# A minibinder at the strand edge of a Thermococci GTP-binding protein

The starting design is a 65-residue minibinder that lays one of its strands alongside a strand of its target, a GTP-binding protein from Thermococci.

Target sequence: MKRIKLGHHYYYVVTPDDLSTRKFRGKNIVLEGVVEDKPLVEFLPMELPSWRTTFKIHGFSVEFAGSPCVGKGDTVKVYGRFVGDGIIATAIETERAIFTTEE

Starting design: MRRRYIVRAARRVAPKTVLLRVEDDRGRTKFAPVPGISERFIADIKRHAANPDNTELVVSLPANQ

Every structure and effect described here is computed, and none rests on a binding measurement.

The binder's fourth strand pairs with the target through backbone hydrogen bonds, which join binder E56, V58 and S60 to target P39, V41 and F43. Beside it, the binder's helix brings F41, D44, I45 and H48 against a hydrophobic patch formed by target V41, F43 and W51. From the first strand, binder R4 makes a salt bridge with target E42.

Each step makes one or two mutations in the template, meaning the best design so far, and is judged against it. Target residues are always labelled as such; all others belong to the binder.

## The helix end and the adjoining loop

Step 1 combines R47E and D53L. On the helix, R47 hydrogen-bonds to the backbone of target S67, while D53 in the loop only grazes target K38. Predicted binding is weaker, and the starting design remains the template. The variant cannot be placed on the target with confidence, so there are no new contacts to interpret, and neither mutation can be singled out.

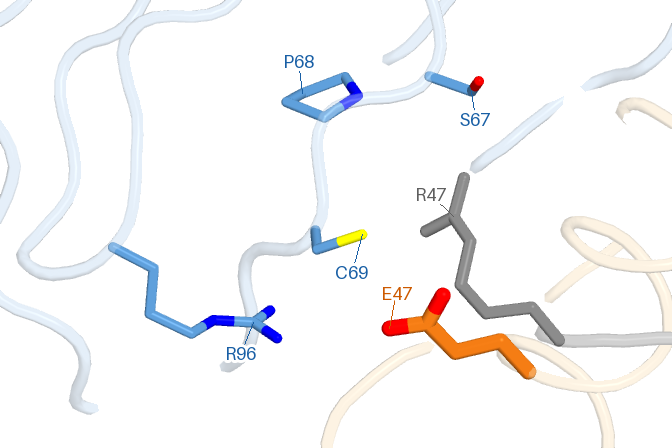
The R47E site near target S67, P68 and C69, with the old side chain in gray, the new one in orange and target residues in blue. Here and below, any dashes link polar atoms that lie close in one sampled model; the description keeps to bonds found in a majority of the models.

Step 2 makes N54R in the same loop, where the asparagine lightly brushes target K38, P39 and the stretch from V70 to K72. Predicted binding is far stronger, and this variant becomes the template. R54 lies against target G71 and forms a salt bridge with target D74, while I37 gains contact with target P49. The likely explanation is that the long, positive side chain reaches a carboxylate that asparagine leaves unused.

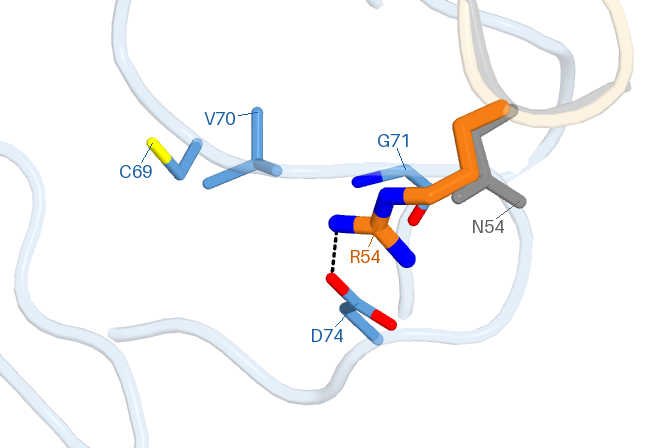
N54R beside target V70, G71 and D74.

## Around target E42

Step 3 tests S60M at the end of the pairing strand, where serine hydrogen-bonds to target E42. The modelled interface is about as good as before, so serine stays. M60 rests against target E42 and L44, with a backbone hydrogen bond to target F43, which V34 now also touches. Added packing may simply offset the lost polar contact.

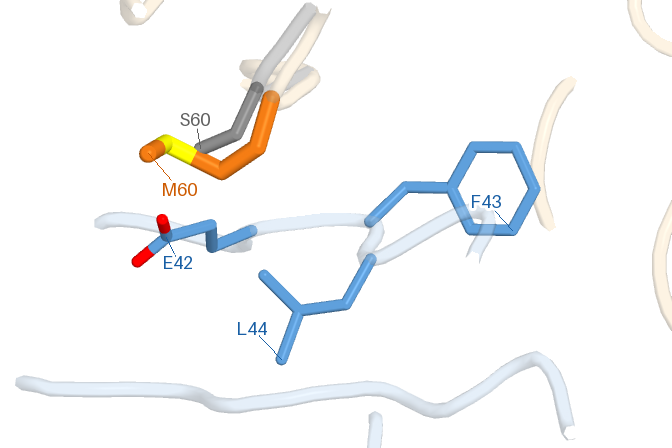
S60M with target E42, F43 and L44.

Step 4 introduces R4E. The arginine pairs with target E42, though it also lies near the positive target R52. This mutation is expected to hurt and is dropped. E4 puts a negative charge beside target E42, the hydrogen bond from S60 to that residue disappears, and I37 loses target P49. Turning an attraction into a repulsion probably costs more than is saved by removing a positive charge near target R52.

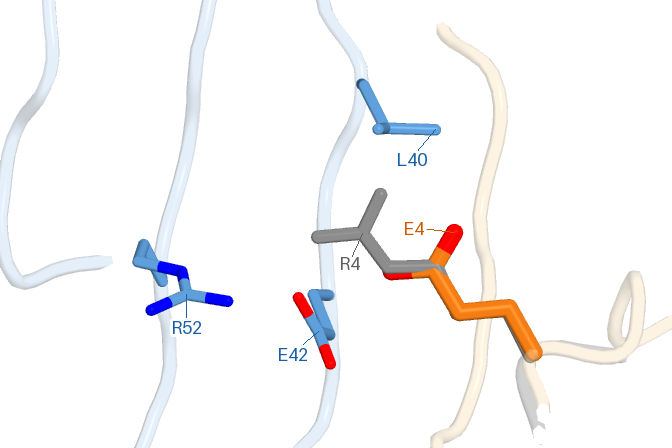
R4E near target L40, E42 and R52.

## The hydrophobic patch and its flanking loops

Step 5 pairs F41D with R54P. F41 covers target F43, P49, S50 and W51, and R54 contacts target G71 and D74. The modelled interface deteriorates sharply, leaving the template as it is. D41 touches target F43 and hydrogen-bonds to target W51, but P54 hardly reaches the target. Elsewhere, H48 loses target W51, I37 loses target P49, and R2 shifts from target M46 to target P45 and E47. Given step 2, losing the salt bridge to target D74 is a plausible cause, although a carboxylate against the hydrophobic patch could add to the cost.

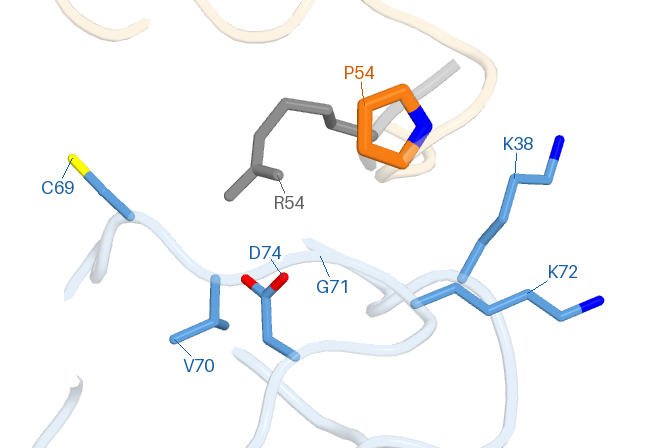
The R54P site with target K38, G71, K72 and D74.

Step 6 makes D44S, at a helix position that leans on target W51. Predicted binding is essentially unchanged, and D44 is retained. Serine touches the same tryptophan, which suggests that this contact does not depend on a negative charge.

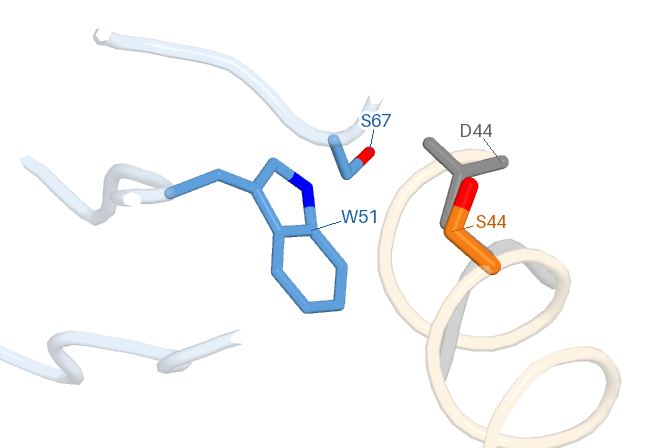
D44S next to target W51 and S67.

Step 7 changes two loops with I37L and T55S. I37 sits against target F43 and P49, and T55 against target P39 and V41. The pair is expected to help, and both mutations enter the template. L37 keeps the same partners, while S55 keeps only target P39. Meanwhile L20 and V34 come into contact with target F43, and S60 makes a backbone hydrogen bond to it. A closer fit around that phenylalanine may explain the gain, but the two mutations' contributions cannot be separated.

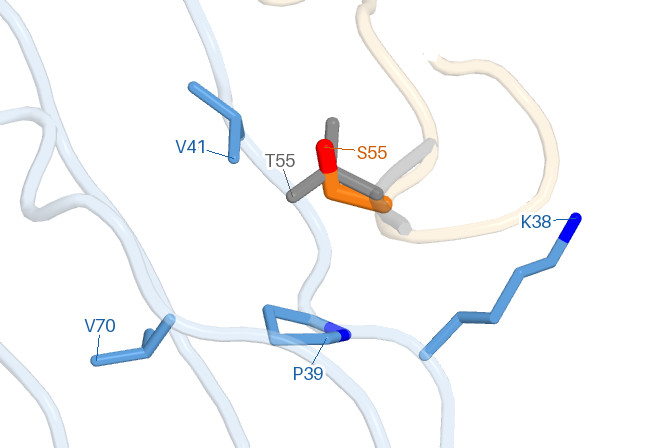
The T55S site among target K38, P39, V41 and V70.

Step 8 tries V34I in the third strand, where valine touches target F43 and P45. The prediction holds level, so the template keeps valine. Isoleucine meets the same residues, and its extra carbon apparently finds nothing useful to fill.

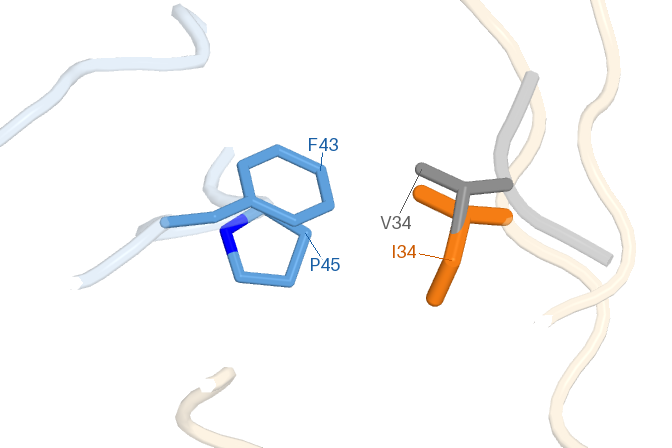
V34I facing target F43 and P45.

Step 9 makes F41S, replacing the ring that lies across target F43, P49, S50 and W51. The modelled interface improves, and S41 is carried forward. The serine exchanges that packing for a hydrogen bond to target W51. Further off, R2 trades target M46 for a salt bridge with target E47, S60 gains target L44, and L20 and V34 lose target F43.

A small polar residue may let the binder settle more favorably, although the contacts do not fully explain why giving up so much packing pays. D41 also hydrogen-bonds to target W51 in step 5, but it carries a charge and comes with R54P, so the two cases are not equivalent.

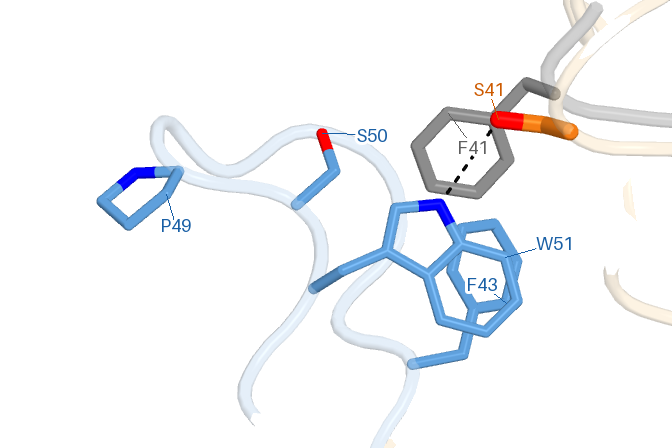
F41S with target F43, P49, S50 and W51.

Step 10 combines R47Y and H48M. In the template, R47 touches target C69, H48 touches target V41, and both hydrogen-bond to target S67. Predicted binding stays about the same, and neither mutation is kept. Y47 has no lasting contact with the target, whereas M48 lies against target V41 and W51, and V34 regains target F43. Nonpolar contact seems to compensate for the lost hydrogen bonds.

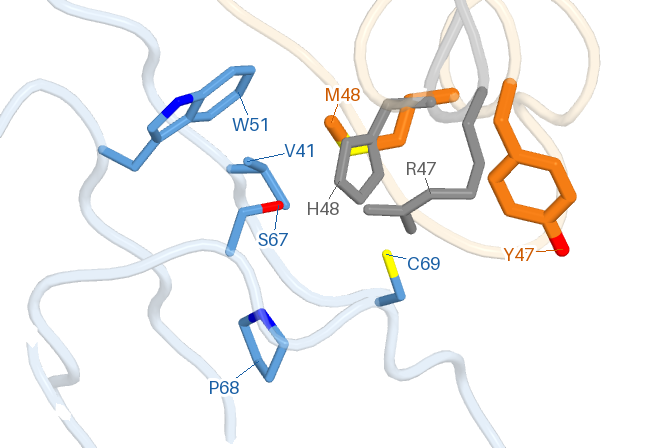
H48M and R47Y near target V41, W51, S67 and C69.

## The pairing strand and its neighbors

Step 11 brings together R54Y and V58W. R54 touches target G71, shares a backbone hydrogen bond with target K72 and pairs with target D74. The V58 side chain rests on target L40 and E42. Predicted binding weakens, so the template stands.

Y54 contacts target V70 and hydrogen-bonds to target G71 and D74, but the salt bridge and the bond to target K72 are gone. W58 preserves the strand pairing while losing target L40. A neutral hydrogen bond may be a poor substitute for the charge pair, though the bulky tryptophan could also be responsible.

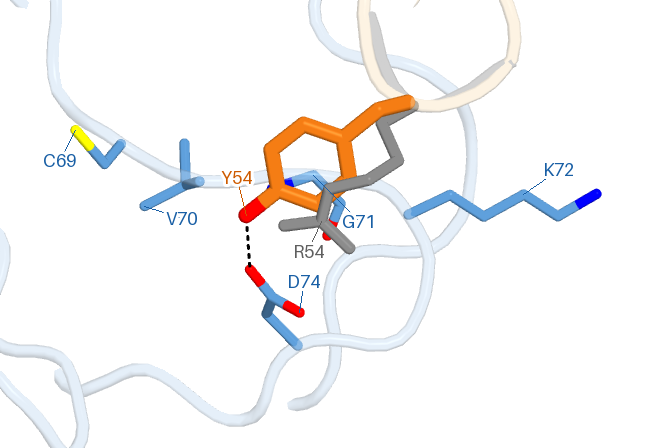
The R54Y site beside target V70, G71, K72 and D74.

Step 12 makes R47L and V58M. R47 reaches target S67 and C69, and V58 lies over target L40 and E42. There is no appreciable change in predicted binding, and the pair is set aside. L47 retains only target C69, and M58 retains target L40 along with its backbone bonds. Those bonds do not involve the side chain, which probably helps the position accept methionine.

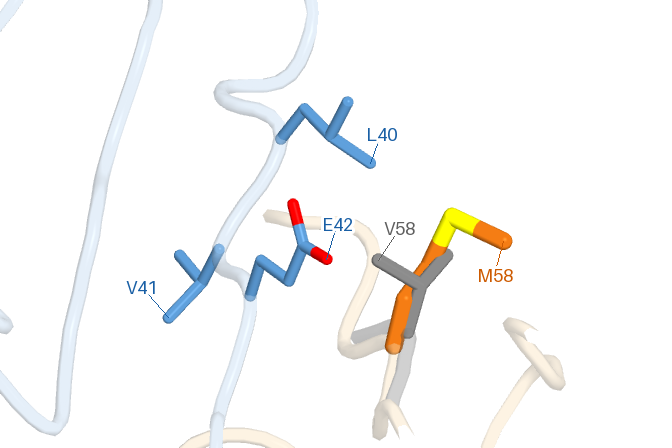
The V58M site along target L40, V41 and E42.

Step 13 tests R2Y with E56V. R2 hydrogen-bonds to the backbone of target P45 and forms a salt bridge with target E47, while E56 pairs with the target strand and touches target L40. The modelled interface neither improves nor deteriorates, and the template is unchanged. Y2 moves onto target M46, and V56 keeps the contacts of E56 while adding target K38. Either the R2 salt bridge matters little or its loss is balanced by the valine.

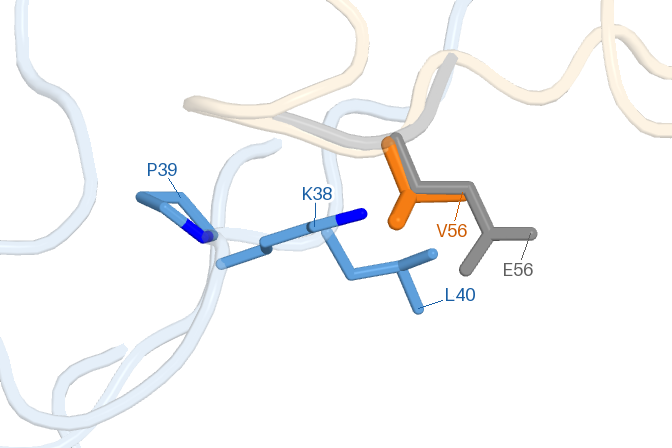
The E56V site with target K38, P39 and L40.

## Facing the target loop from S67 to K72

Step 14 makes R47Y alone, again replacing the arginine that contacts target S67 and C69. The expected effect is neutral, so R47 stays. Tyrosine touches target C69 without bonding to target S67. As in steps 10 and 12, that hydrogen bond looks dispensable, so its loss alone is unlikely to explain step 1.

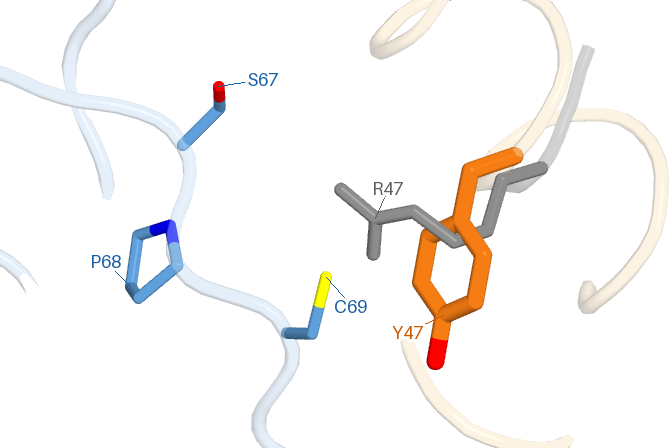
R47Y beside target S67, P68 and C69.

Step 15 combines K46L and S55V. K46, on the helix, has no persistent target contact, and S55 touches target P39. Predicted binding is stronger, and both mutations join the template. V55 covers target P39 and V41, H48 regains target W51, and L46 still makes no stable contact. Valine plausibly suits this nonpolar spot, but leucine could act indirectly through the helix, so the credit belongs to the pair.

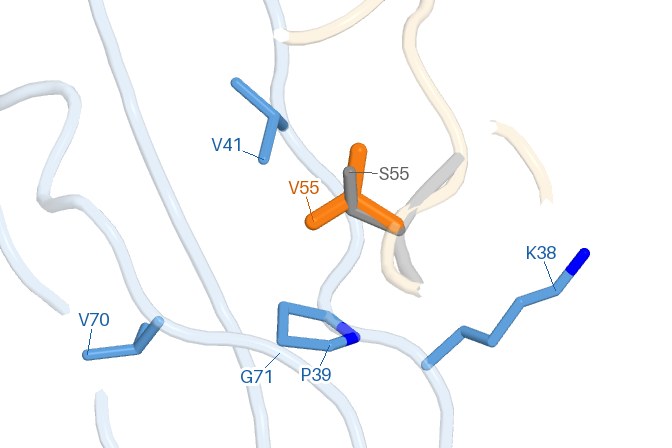
The S55V site among target P39, V41, V70 and G71.

Step 16 introduces R54K and V55Q. R54 engages target G71, K72 and D74, and V55 sits on target P39 and V41. Together the mutations are expected to hurt, and they are not adopted. K54 keeps target G71 and K72 but makes no salt bridge with target D74, while Q55 touches the same residues as valine. Lysine may lack the reach and geometry of arginine, and a polar amide may also fit poorly where valine sat.

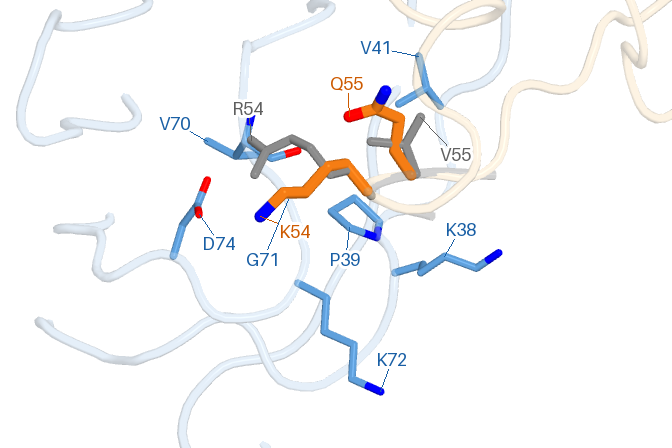
R54K and V55Q with target P39, V41, G71, K72 and D74.

## Near the acidic target residues E42 and E47

Step 17 makes S60E. The serine hydrogen-bonds to target E42, pairs with the backbone of target F43 and touches target L44. Predicted binding is much the same, and the template keeps serine. E60 holds the latter two contacts but loses the bond to target E42 and approaches the like-charged target E47. R2 and V34 also lose their contacts with target P45. These changes look unfavorable, so the contacts do not readily explain the tolerance.

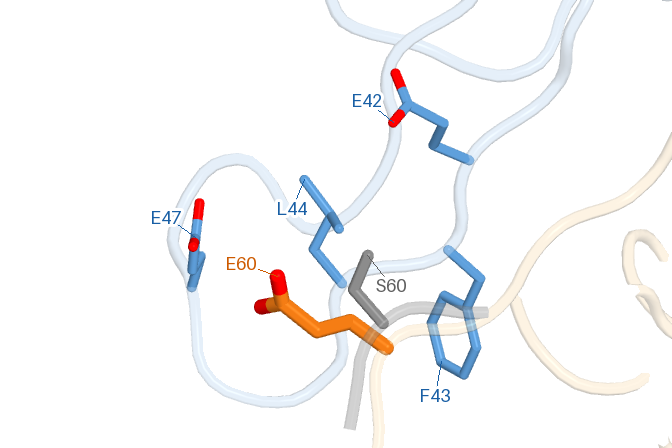
S60E near target E42, F43, L44 and E47.

Step 18 pairs R47I with S60L. Here R47 rests on target C69, and S60 contacts target E42, F43 and L44. The modelled interface comes out about even, and neither mutation is taken up. I47 makes no sustained contact, while L60 keeps target L44 and the backbone bond to target F43. That bond survives in every variant at position 60, suggesting that it matters more than the side chain.

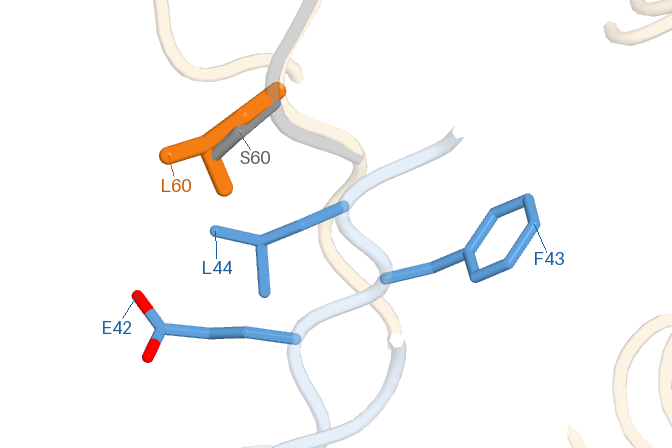
The S60L site with target E42, F43 and L44.

Step 19 tests R4K, where arginine lies against target E42 and forms a salt bridge with it. Predicted binding holds steady, and R4 remains. Lysine preserves the salt bridge and is still close to target R52. Read alongside step 4, this suggests that either positive side chain serves here.

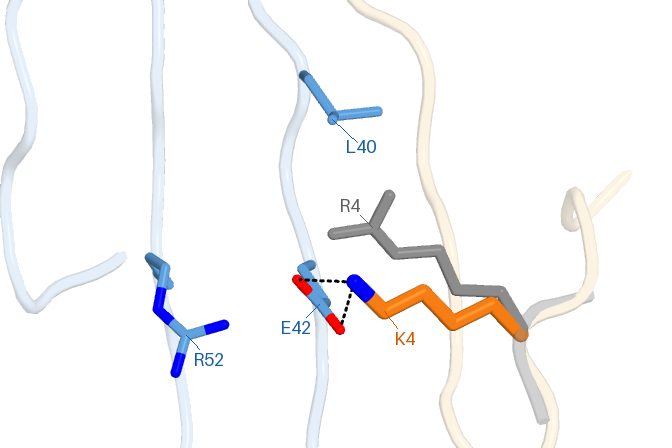
R4K beside target L40, E42 and R52.

## The interface as a whole

The best design is the template from step 15. It carries I37L, F41S, K46L, N54R and T55V relative to the start, and its predicted binding is far stronger, with a confidently modelled interface.

Final design: MRRRYIVRAARRVAPKTVLLRVEDDRGRTKFAPVPGLSERSIADILRHAANPDRVELVVSLPANQ

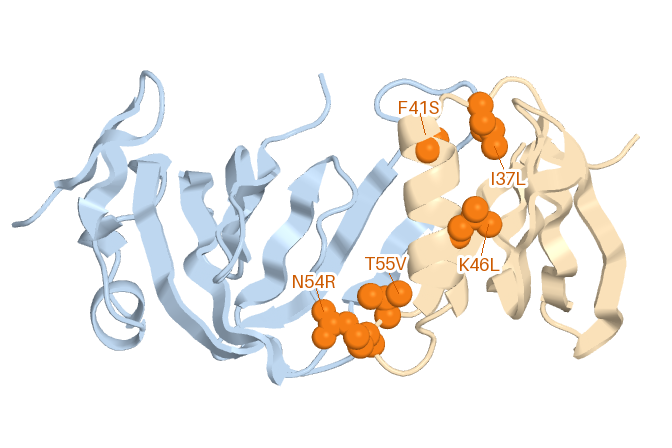
The final complex, with the target in pale blue, the binder in pale orange and the side chains that differ from the start as orange spheres.

The predictions favor a binder whose residues 56 to 60 pair with the backbone of target P39, V41 and F43. Nonpolar side chains at binder positions 37, 45, 55, 57 and 59 cover the neighboring hydrophobic surface, although 45 and 57, like 59, are never varied. At position 41, a small, neutral hydrogen-bonding partner for target W51 is preferred to phenylalanine.

They also favor two well-placed positive charges: arginine at position 54, reaching target D74, and arginine or lysine at position 4, facing target E42. Position 60 accepts varied side chains, position 47 accepts tyrosine, leucine or isoleucine, and the modest changes at 34 and 44 make little predicted difference.

The clearest thing to avoid is a negative charge at position 4. The predictions also disfavor R47E combined with D53L, and every variant that replaces R54, with the caution that each of those replacements comes with a second mutation.